The target is a transposase from Erysipelotrichales, possibly a single domain of it.

Target sequence: QNKTCHRQAVSDTMADKAIEYSKTIYSGCDKDDIEVLILQRFIKKLNEDMAEAERTIGEIIKLAQELPDFNIIKSIPGIGDNLAARIIAELGDMTRFKKKNELVAFAGLDPRISESGQNDGDHMHITKKGNKRLRCLLYLAVTCSIRLKRDDNSIKDFYIKKKQQSNPMCSKAAKTACASKLVRIIYSMCKTGELYQYNK

Starting nanobody, numbered sequentially along the chain: EVQLQASGGGLVQAGGSLRLSCAASRSLSFFKIWGWYRQAPGKQRELVASISSWGDTNYPDSVKGRFAISRDNAENTVYLQMNSLKPEDTAVYYCNTRANQYLEFWGQGTQVTVSS

Predicted starting complex, target first:
């Protein structure tokens, strides 16, 4: 799971540092009194930062809900309000992508062709160019999608196929291949205006 | 709520030209596809032109080459340029738009009459 996509605001890092500091605290003082005061102040700041981040995400979701692609992207298994809004923010105006592969390249999910001519069957190697934030969001969406307990999910079907083929992919490679498939699905759905439909 | 205001209809002689306008109450970027339909007395409503957000257009054979759909995002307006008009083009013309497969809006009709 990509920690950068799930990390709360910078204040979580500050709380971790405060905890480490309290473990090295002054031995010449009442440890409980000083450690409690320092920790309470950092916890208060963390809570304030978390509340502000939640309000900001909520405002982004409200704005995204007015965009035509929000309900389209949200209809994909594993993508909720938060993730749909963040993906839309990174995609921008999709009409600038005249072909499906242009969006795939923008996300940095183009297959890499081996110079030796070898392919790992259906295994995909990405170029590592492009929008890193979008790629992270797509990877997160895949992770959420394959964890769902529903059978009408072509992303999960594709992941299972990659894990069960004669030369199985490792989980990270399989999820990356799913991310490439997901961004192609997003392009097609947004271009036609159709909500997600399961096709095995 | 979205409102579409169609205008530009009227009486024109065969062979003439007419330009219909459909002004939207919201930015055209909210919608995926725009269309013009027409309905003659006693006939079913039929598509005469459509244009997508990607710029893809579609025309039935009866008007292909004579009608052209376009849009002006700055004016939130979609146009239908009708050239080489025939008496058979006489109908009430309606504009339409869709944001997705379930969210569709229609304008009021504007009469186009082509005389012999």
């Amino acid at each position: 799971q990509n920690k950068t996509c799930h990390r709360q605001a910078v204040s979580d890092t500050m709380a971790d540092k405060a905890i480490e500091y309290s473990k090295t605290i002054y031995s010449g003082c009442d440890k409980d009194d000083i450690e409690v005061l320092i920790l309470q102040r950092f916890i208060k700041k963390l809570n304030e930062d978390m509340a502000e981040a939640e309000r900001t995400i909520g405002e982004i979701i409200k704005l995204a809900q007015e965009l035509p692609d929000f309900n389209i992207i949200k209809s994909i298994p594993g993508i909720g309000d938060n993730l749909a809004a963040r993906i839309i923010a990174e995609l921008g105006d999709m009409t600038r992508f005249k072909k499906k592969n242009e969006l795939v390249a923008f996300a940095g999910l183009d297959p890499r062709i081996s110079e030796s001519g070898q392919n790992d069957g259906d295994h995909m190697h990405i170029t590592k160019k492009g929008n890193k934030r979008l790629r992270c969001l797509l990877y997160l969406a895949v992770t959420c999608s394959i964890r769902l307990k529903r059978d009408d999910n072509s992303i999960k079907d594709f992941y299972i196929k990659k894990k069960q083929q004669s030369n199985p992919m490792c989980s990270k490679a399989a999820k990356t291949a799913c991310a490439s498939k997901l961004v192609r699905i997003i392009y097609s759905m947004c271009k036609t205006g159709e909500l997600y439909q399961y096709n095995k | 709520e979205v409102q579409l205001q169609a205008s530009g209809g009227g009486l024109v002689q065969a062979g003439g030209s007419l330009r219909l306008s459909c002004a939207a109450s919201r930015s055209l970027s909210f919608f995926k596809i725009w269309g013009w339909y027409r309905q003659a007395p006693g006939k079913q409503r039929e598509l005469v032109a459509s244009i997508s957000s990607w710029g893809d257009t579609n025309y039935p054979d009866s008007v292909k080459g004579r009608f052209a759909i376009s849009r002006d995002n700055a004016e939130n307006t979609v146009y239908l340029q009708m050239n080489s008009l025939k008496p058979e083009d006489t109908a009430v013309y309606y504009c339409n738009t869709r944001a997705n497969q379930y969210l569709e809006f229609w304008g009021q009709g504007t009469q186009v009459t082509v005389s012999s």

Every structure and outcome here is a computer prediction, and none has been checked by experiment.

Problem: Is this binder improved by R26H/K32W?

Solution: It appears not; predicted binding worsens. Two positive side chains in the binder's CDR1 become aromatic rings. Neither the start nor the mutant settles reliably on the target, so contacts offer no explanation.

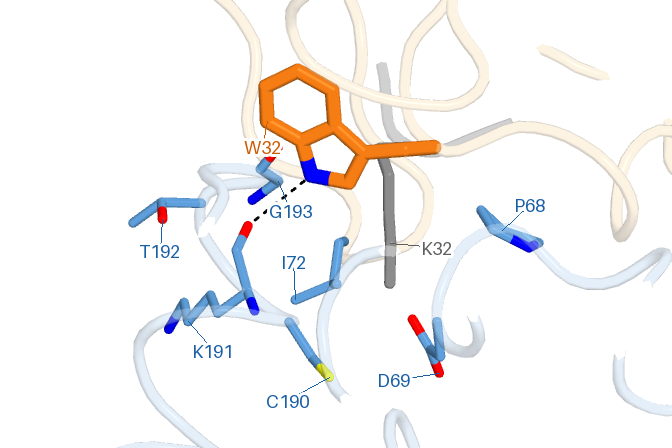
K32W near target Pro68, Asp69 and Cys190, with the old side chain gray, the new one orange and target residues blue. The close-ups each come from a single predicted structure, whose polar contacts are dashed; some don't hold up in repeat predictions, and the text doesn't count them.

Problem: Is S53N/W54H bad news for binding?

Solution: Yes, binding is expected to suffer. The changes put an amide and a smaller, more polar ring into CDR2. The binder's placement remains uncertain, so the cause is unknown.

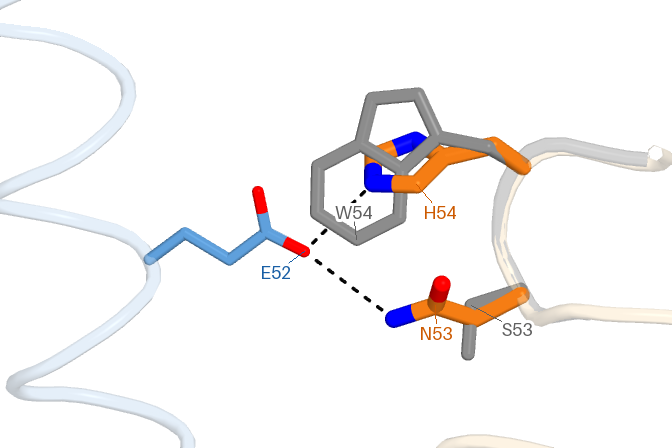
S53N/W54H near target Glu52, with the old binder laid onto the new pose.

Problem: Is the W54L mutant worse at binding than the running best?

Solution: Yes, it is predicted to be worse. This lone change suggests that leucine cannot replace the binder's broad Trp54 ring, though no dependable pose shows why. The start remains the running best.

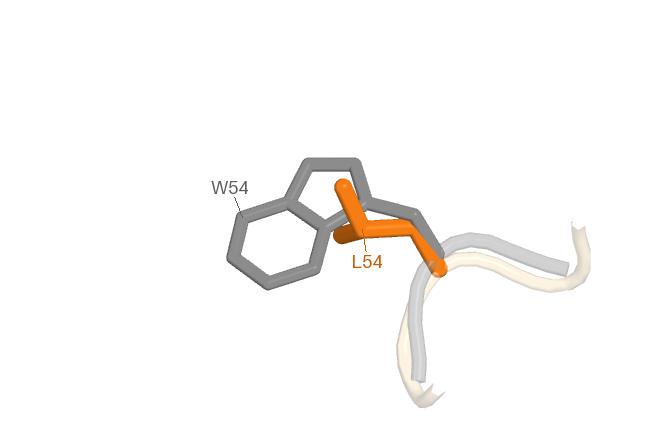
W54L, with the old binder laid onto the new pose and no target residue close enough to draw.

Problem: After W34L/A99R, how well does this binder bind?

Solution: Far better than before, by prediction, and it now adopts a well-defined pose. The binder's new Arg99, in CDR3, hydrogen-bonds to the backbone of target Gln65 and Glu66 and rests against Pro68. Arginine is long and rich in hydrogen-bond donors, which plausibly suits the carbonyls exposed where a helix ends.

Binder Leu34, in CDR1, makes no lasting target contact, but it could act indirectly, so the credit belongs to the pair. Both changes are carried forward.

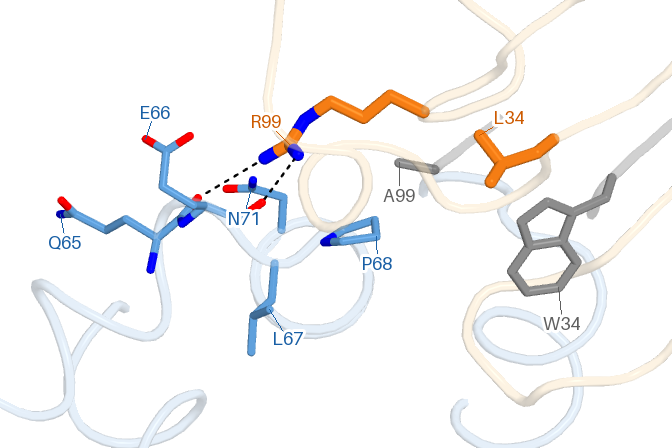
W34L/A99R, with target Gln65, Glu66, Leu67, Pro68 and Asn71.

Problem: Is this binder improved by W54F/Y102N?

Solution: It appears not; modelled binding weakens. Binder Phe54 lies against the same target residues as the tryptophan (Met94, Thr95, Tyr187, Cys190 and Lys191), but it has no ring NH and loses a hydrogen bond to target Asp69. In CDR3, binder Asn102 still touches target Leu195 but lacks the tyrosine's hydrogen bond to Gln197. Either loss may matter, and new contacts with target Ile72 and Gly193 do not compensate.

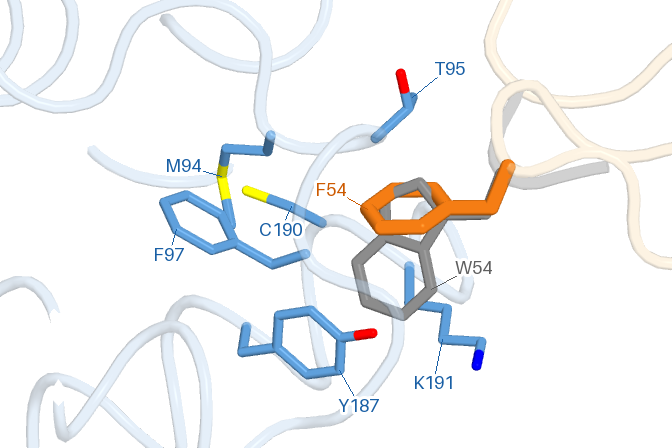
W54F near target Met94, Tyr187 and Lys191, with the old binder laid onto the new pose.

Problem: Is Q101N/E104Q bad news for binding?

Solution: No, it is good news: predicted binding rises. Binder Asn101, one carbon shorter than glutamine, keeps the contact with target Glu194 and the hydrogen bond to the backbone of Leu195. It stops packing against Leu195 but gains a backbone-to-backbone hydrogen bond with Gly193, perhaps fitting this target loop more closely.

Binder position 104 has no persistent target contact either way, and the gain comes despite a lost salt bridge between binder Asp56 and target Lys191. Both changes join the running best.

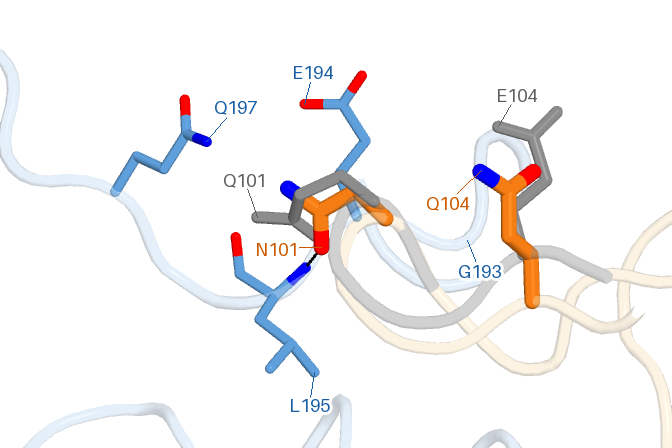
Q101N/E104Q, with target Gly193, Glu194, Leu195 and Gln197.

Problem: Is the K32R/Y102H mutant worse at binding than the running best?

Solution: No, their predicted binding is comparable. Like the lysine, binder Arg32 forms a salt bridge with target Asp69, hydrogen-bonds to the backbone of Cys190 and touches Pro68, though it loses contact with Gly193. Binder His102 leans on target Leu195 as tyrosine did.

Keeping the charge and the ring may explain the tie. Extra hydrogen bonds from binder Trp54 and Asn101 bring no net gain, and the running best stands.

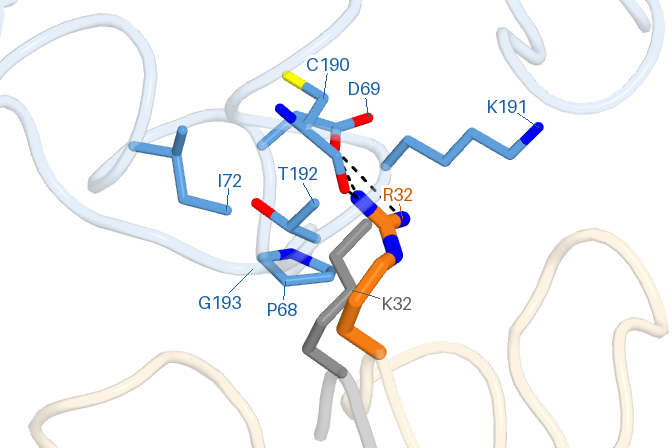
K32R, with target Pro68, Asp69, Cys190 and Gly193.

Problem: After Y102A, how well does this binder bind?

Solution: Probably better than before, according to the prediction. The binder's Tyr102 packed against target Leu195, whereas alanine only grazes it, so the ring seems dispensable. Elsewhere, binder Phe30 comes to rest on target Glu66. Removing bulk may let the binder settle differently, although the local contacts do not explain the gain. Ala102 is carried forward.

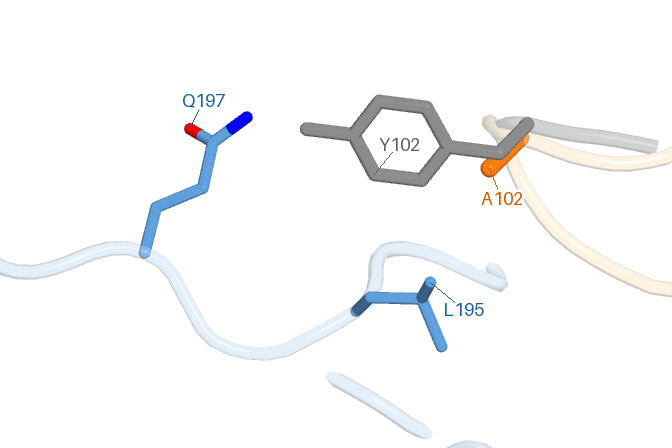
Y102A, with target Leu195 and Gln197.

Problem: Is this binder improved by F30G/W54F?

Solution: It appears not; computed binding falls sharply. Glycine removes the binder's Phe30 ring from target Glu66, leaves only a glancing contact with Pro68 and may loosen CDR1. Binder Phe54 keeps the tryptophan's packing partners with a smaller ring. Either change could be responsible, and the return of the salt bridge from binder Asp56 to target Lys191 is no remedy.

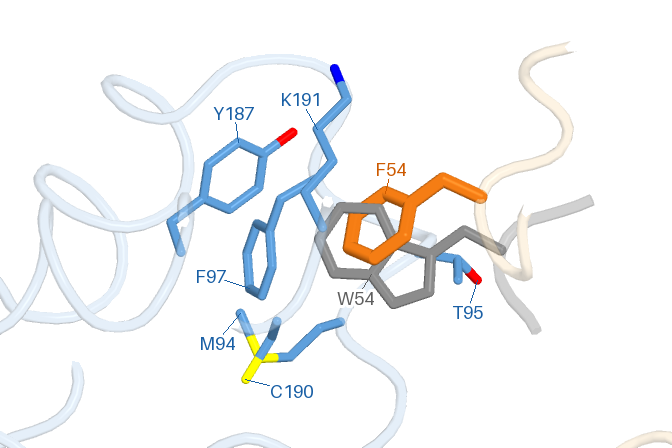
W54F, with target Met94, Thr95, Tyr187, Cys190 and Lys191.

Problem: Is F31A/R99H bad news for binding?

Solution: Yes, predicted binding suffers badly, and the pose becomes uncertain. In the running best, binder Arg99 hydrogen-bonds to the backbone of target Gln65, Glu66 and Leu67, a network that the shorter, mostly neutral histidine is unlikely to reproduce. Binder Phe31 only brushed target Pro68, but it may have helped shape CDR1.

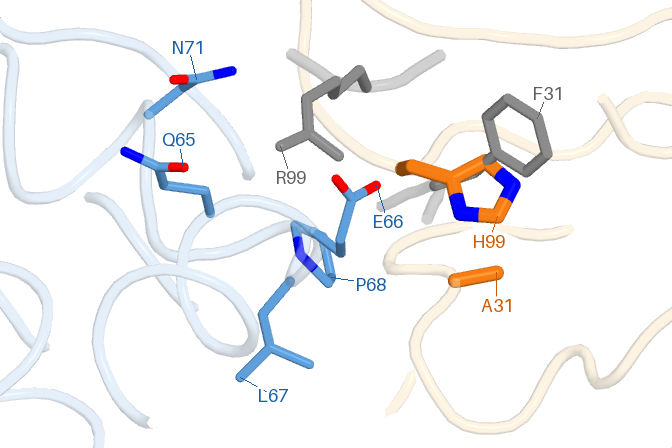
F31A/R99H, with target Gln65, Glu66, Leu67 and Pro68.

Problem: Is the R26Y/R99H mutant worse at binding than the running best?

Solution: Yes, it is predicted to be much worse, with no reliable placement. Binder Arg26 formed a salt bridge with target Glu66, which neutral tyrosine cannot do. Histidine again displaces the binder's Arg99, so both arginines that grip this helix end disappear, and their shares of the loss cannot be separated.

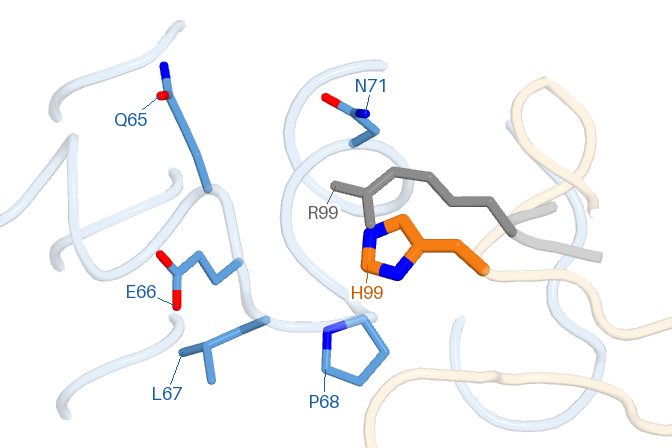
R99H, with target Gln65, Glu66, Leu67 and Pro68.

Problem: After R26K/W54M, how well does this binder bind?

Solution: Much less well than before, the prediction suggests. Binder Lys26 preserves the salt bridge with target Glu66, although binder Phe30 loses its contact there. Binder Met54 still reaches target Met94, Tyr187 and Lys191, but no longer Thr95 or Cys190. A slender, flexible chain probably covers this patch less well than tryptophan, though the lysine may also contribute.

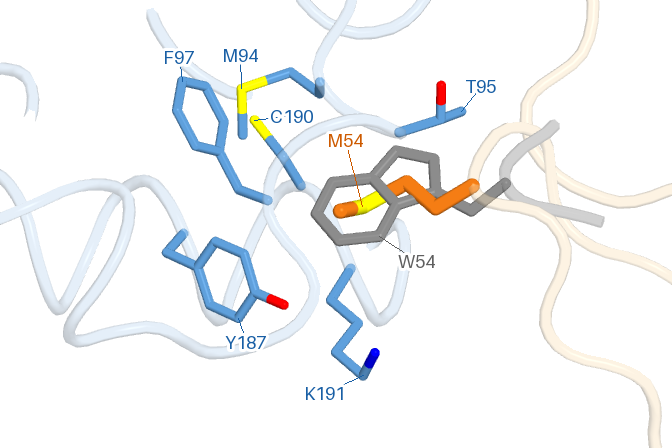
W54M, with target Met94, Thr95, Tyr187, Cys190 and Lys191.

Problem: Is this binder improved by F31H/R99Y?

Solution: It appears not; expected binding drops steeply, and no clear pose remains. Tyrosine offers one hydroxyl where binder Arg99 offered several donors to the backbone of target Gln65 through Leu67. Binder His31 puts a more polar ring where phenylalanine skimmed target Pro68, and its own effect is unresolved.

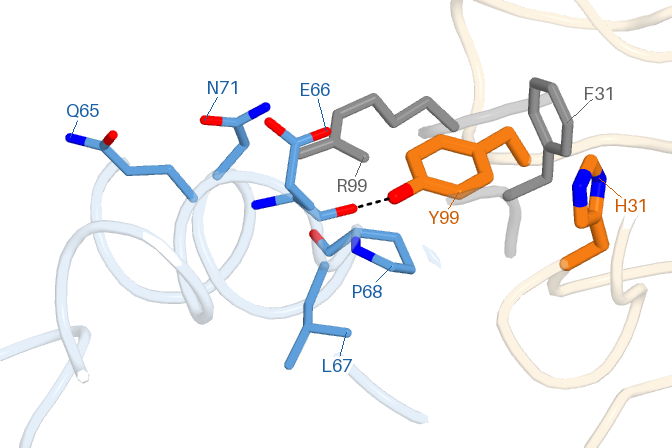
F31H/R99Y, with target Gln65, Glu66, Leu67 and Pro68.

Problem: Is N101Q bad news for binding?

Solution: Yes, modelled binding suffers greatly. Binder Gln101 keeps the backbone hydrogen bond with target Gly193 and packs against Glu194 and Leu195, but the hydrogen bond to Leu195's backbone is lost. This single reversal isolates the value of asparagine, whose shorter reach seems to place the amide better in this design.

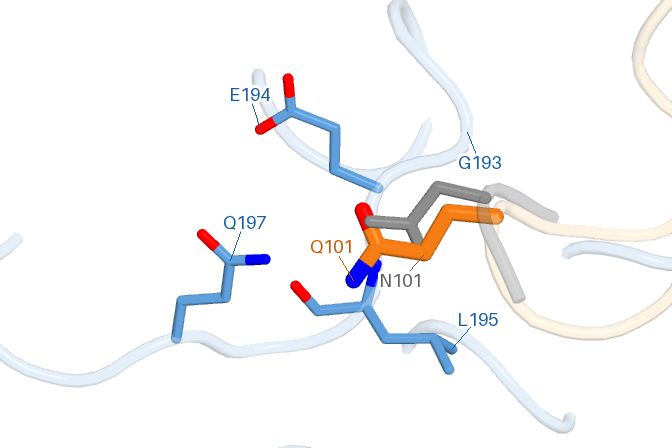
N101Q, with target Gly193, Glu194 and Leu195.

Problem: Is the L34W/R99A mutant worse at binding than the running best?

Solution: Yes, far worse in the prediction, although a pose survives. Binder Ala99 makes only faint contact with target Pro68 and Ile72, and the arginine's hydrogen bonds to the target backbone vanish. Binder Trp34, like leucine, has no stable target contact. The lost arginine is the likelier cause, but the two reversals come together.

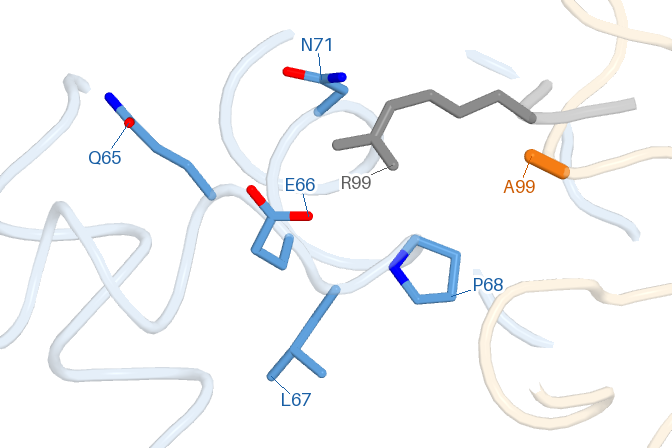
R99A, with target Gln65, Glu66, Leu67 and Pro68.

Problem: After F30L/R99N, how well does this binder bind?

Solution: Probably far less well than before, and the predicted placement becomes unreliable. Asparagine can donate hydrogen bonds, but it lacks the reach and charge that binder Arg99 brought to the target's helix end. Leucine also replaces the binder's Phe30 ring that lay on target Glu66, so both changes may count.

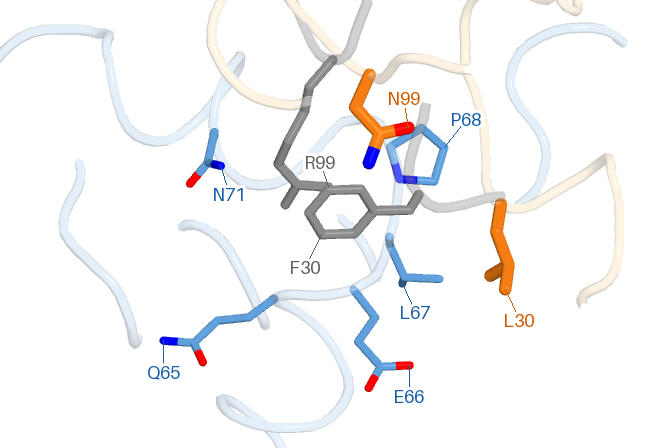
F30L/R99N, with target Gln65, Glu66, Leu67 and Pro68.

The best design overall carries W34L/A99R/Q101N/Y102A/E104Q. It is predicted to bind far better than the start, with a well-defined interface.

Final sequence: EVQLQASGGGLVQAGGSLRLSCAASRSLSFFKILGWYRQAPGKQRELVASISSWGDTNYPDSVKGRFAISRDNAENTVYLQMNSLKPEDTAVYYCNTRRNNALQFWGQGTQVTVSS

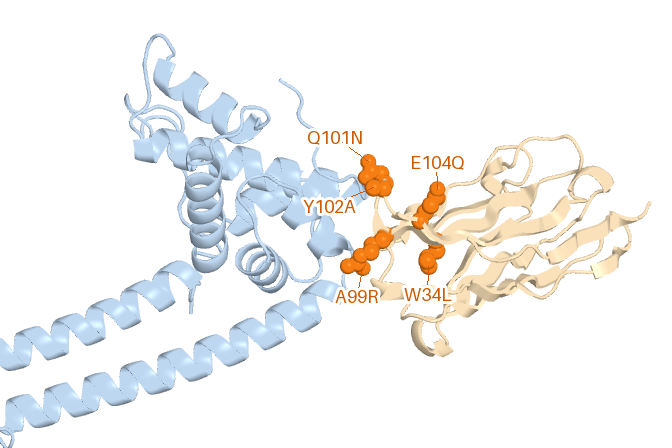
The whole final complex, with the target pale blue, the binder pale orange and side chains that differ from the start as orange spheres.

The predictions favor a binder that holds three neighboring parts of this target. At the helix end around target Gln65 to Asp69, they favor arginine at binder position 99 to engage the backbone, positive side chains at 26 and 32 to pair with target Glu66 and Asp69, and phenylalanine at 30. On the patch around target Met94, Tyr187 and Lys191, they favor a broad tryptophan at binder position 54. Along the target loop from Gly193 to Leu195, they favor short side chains, with binder Asn100 packing, Asn101 hydrogen-bonding and Ala102 adding little bulk.

They disfavor lengthening binder Asn101 to glutamine, shrinking Trp54, and replacing Arg99 or Phe30, although the evidence for the last two comes entirely from paired changes. Added contacts alone are a poor guide, since several mutants gain them while predicted binding falls.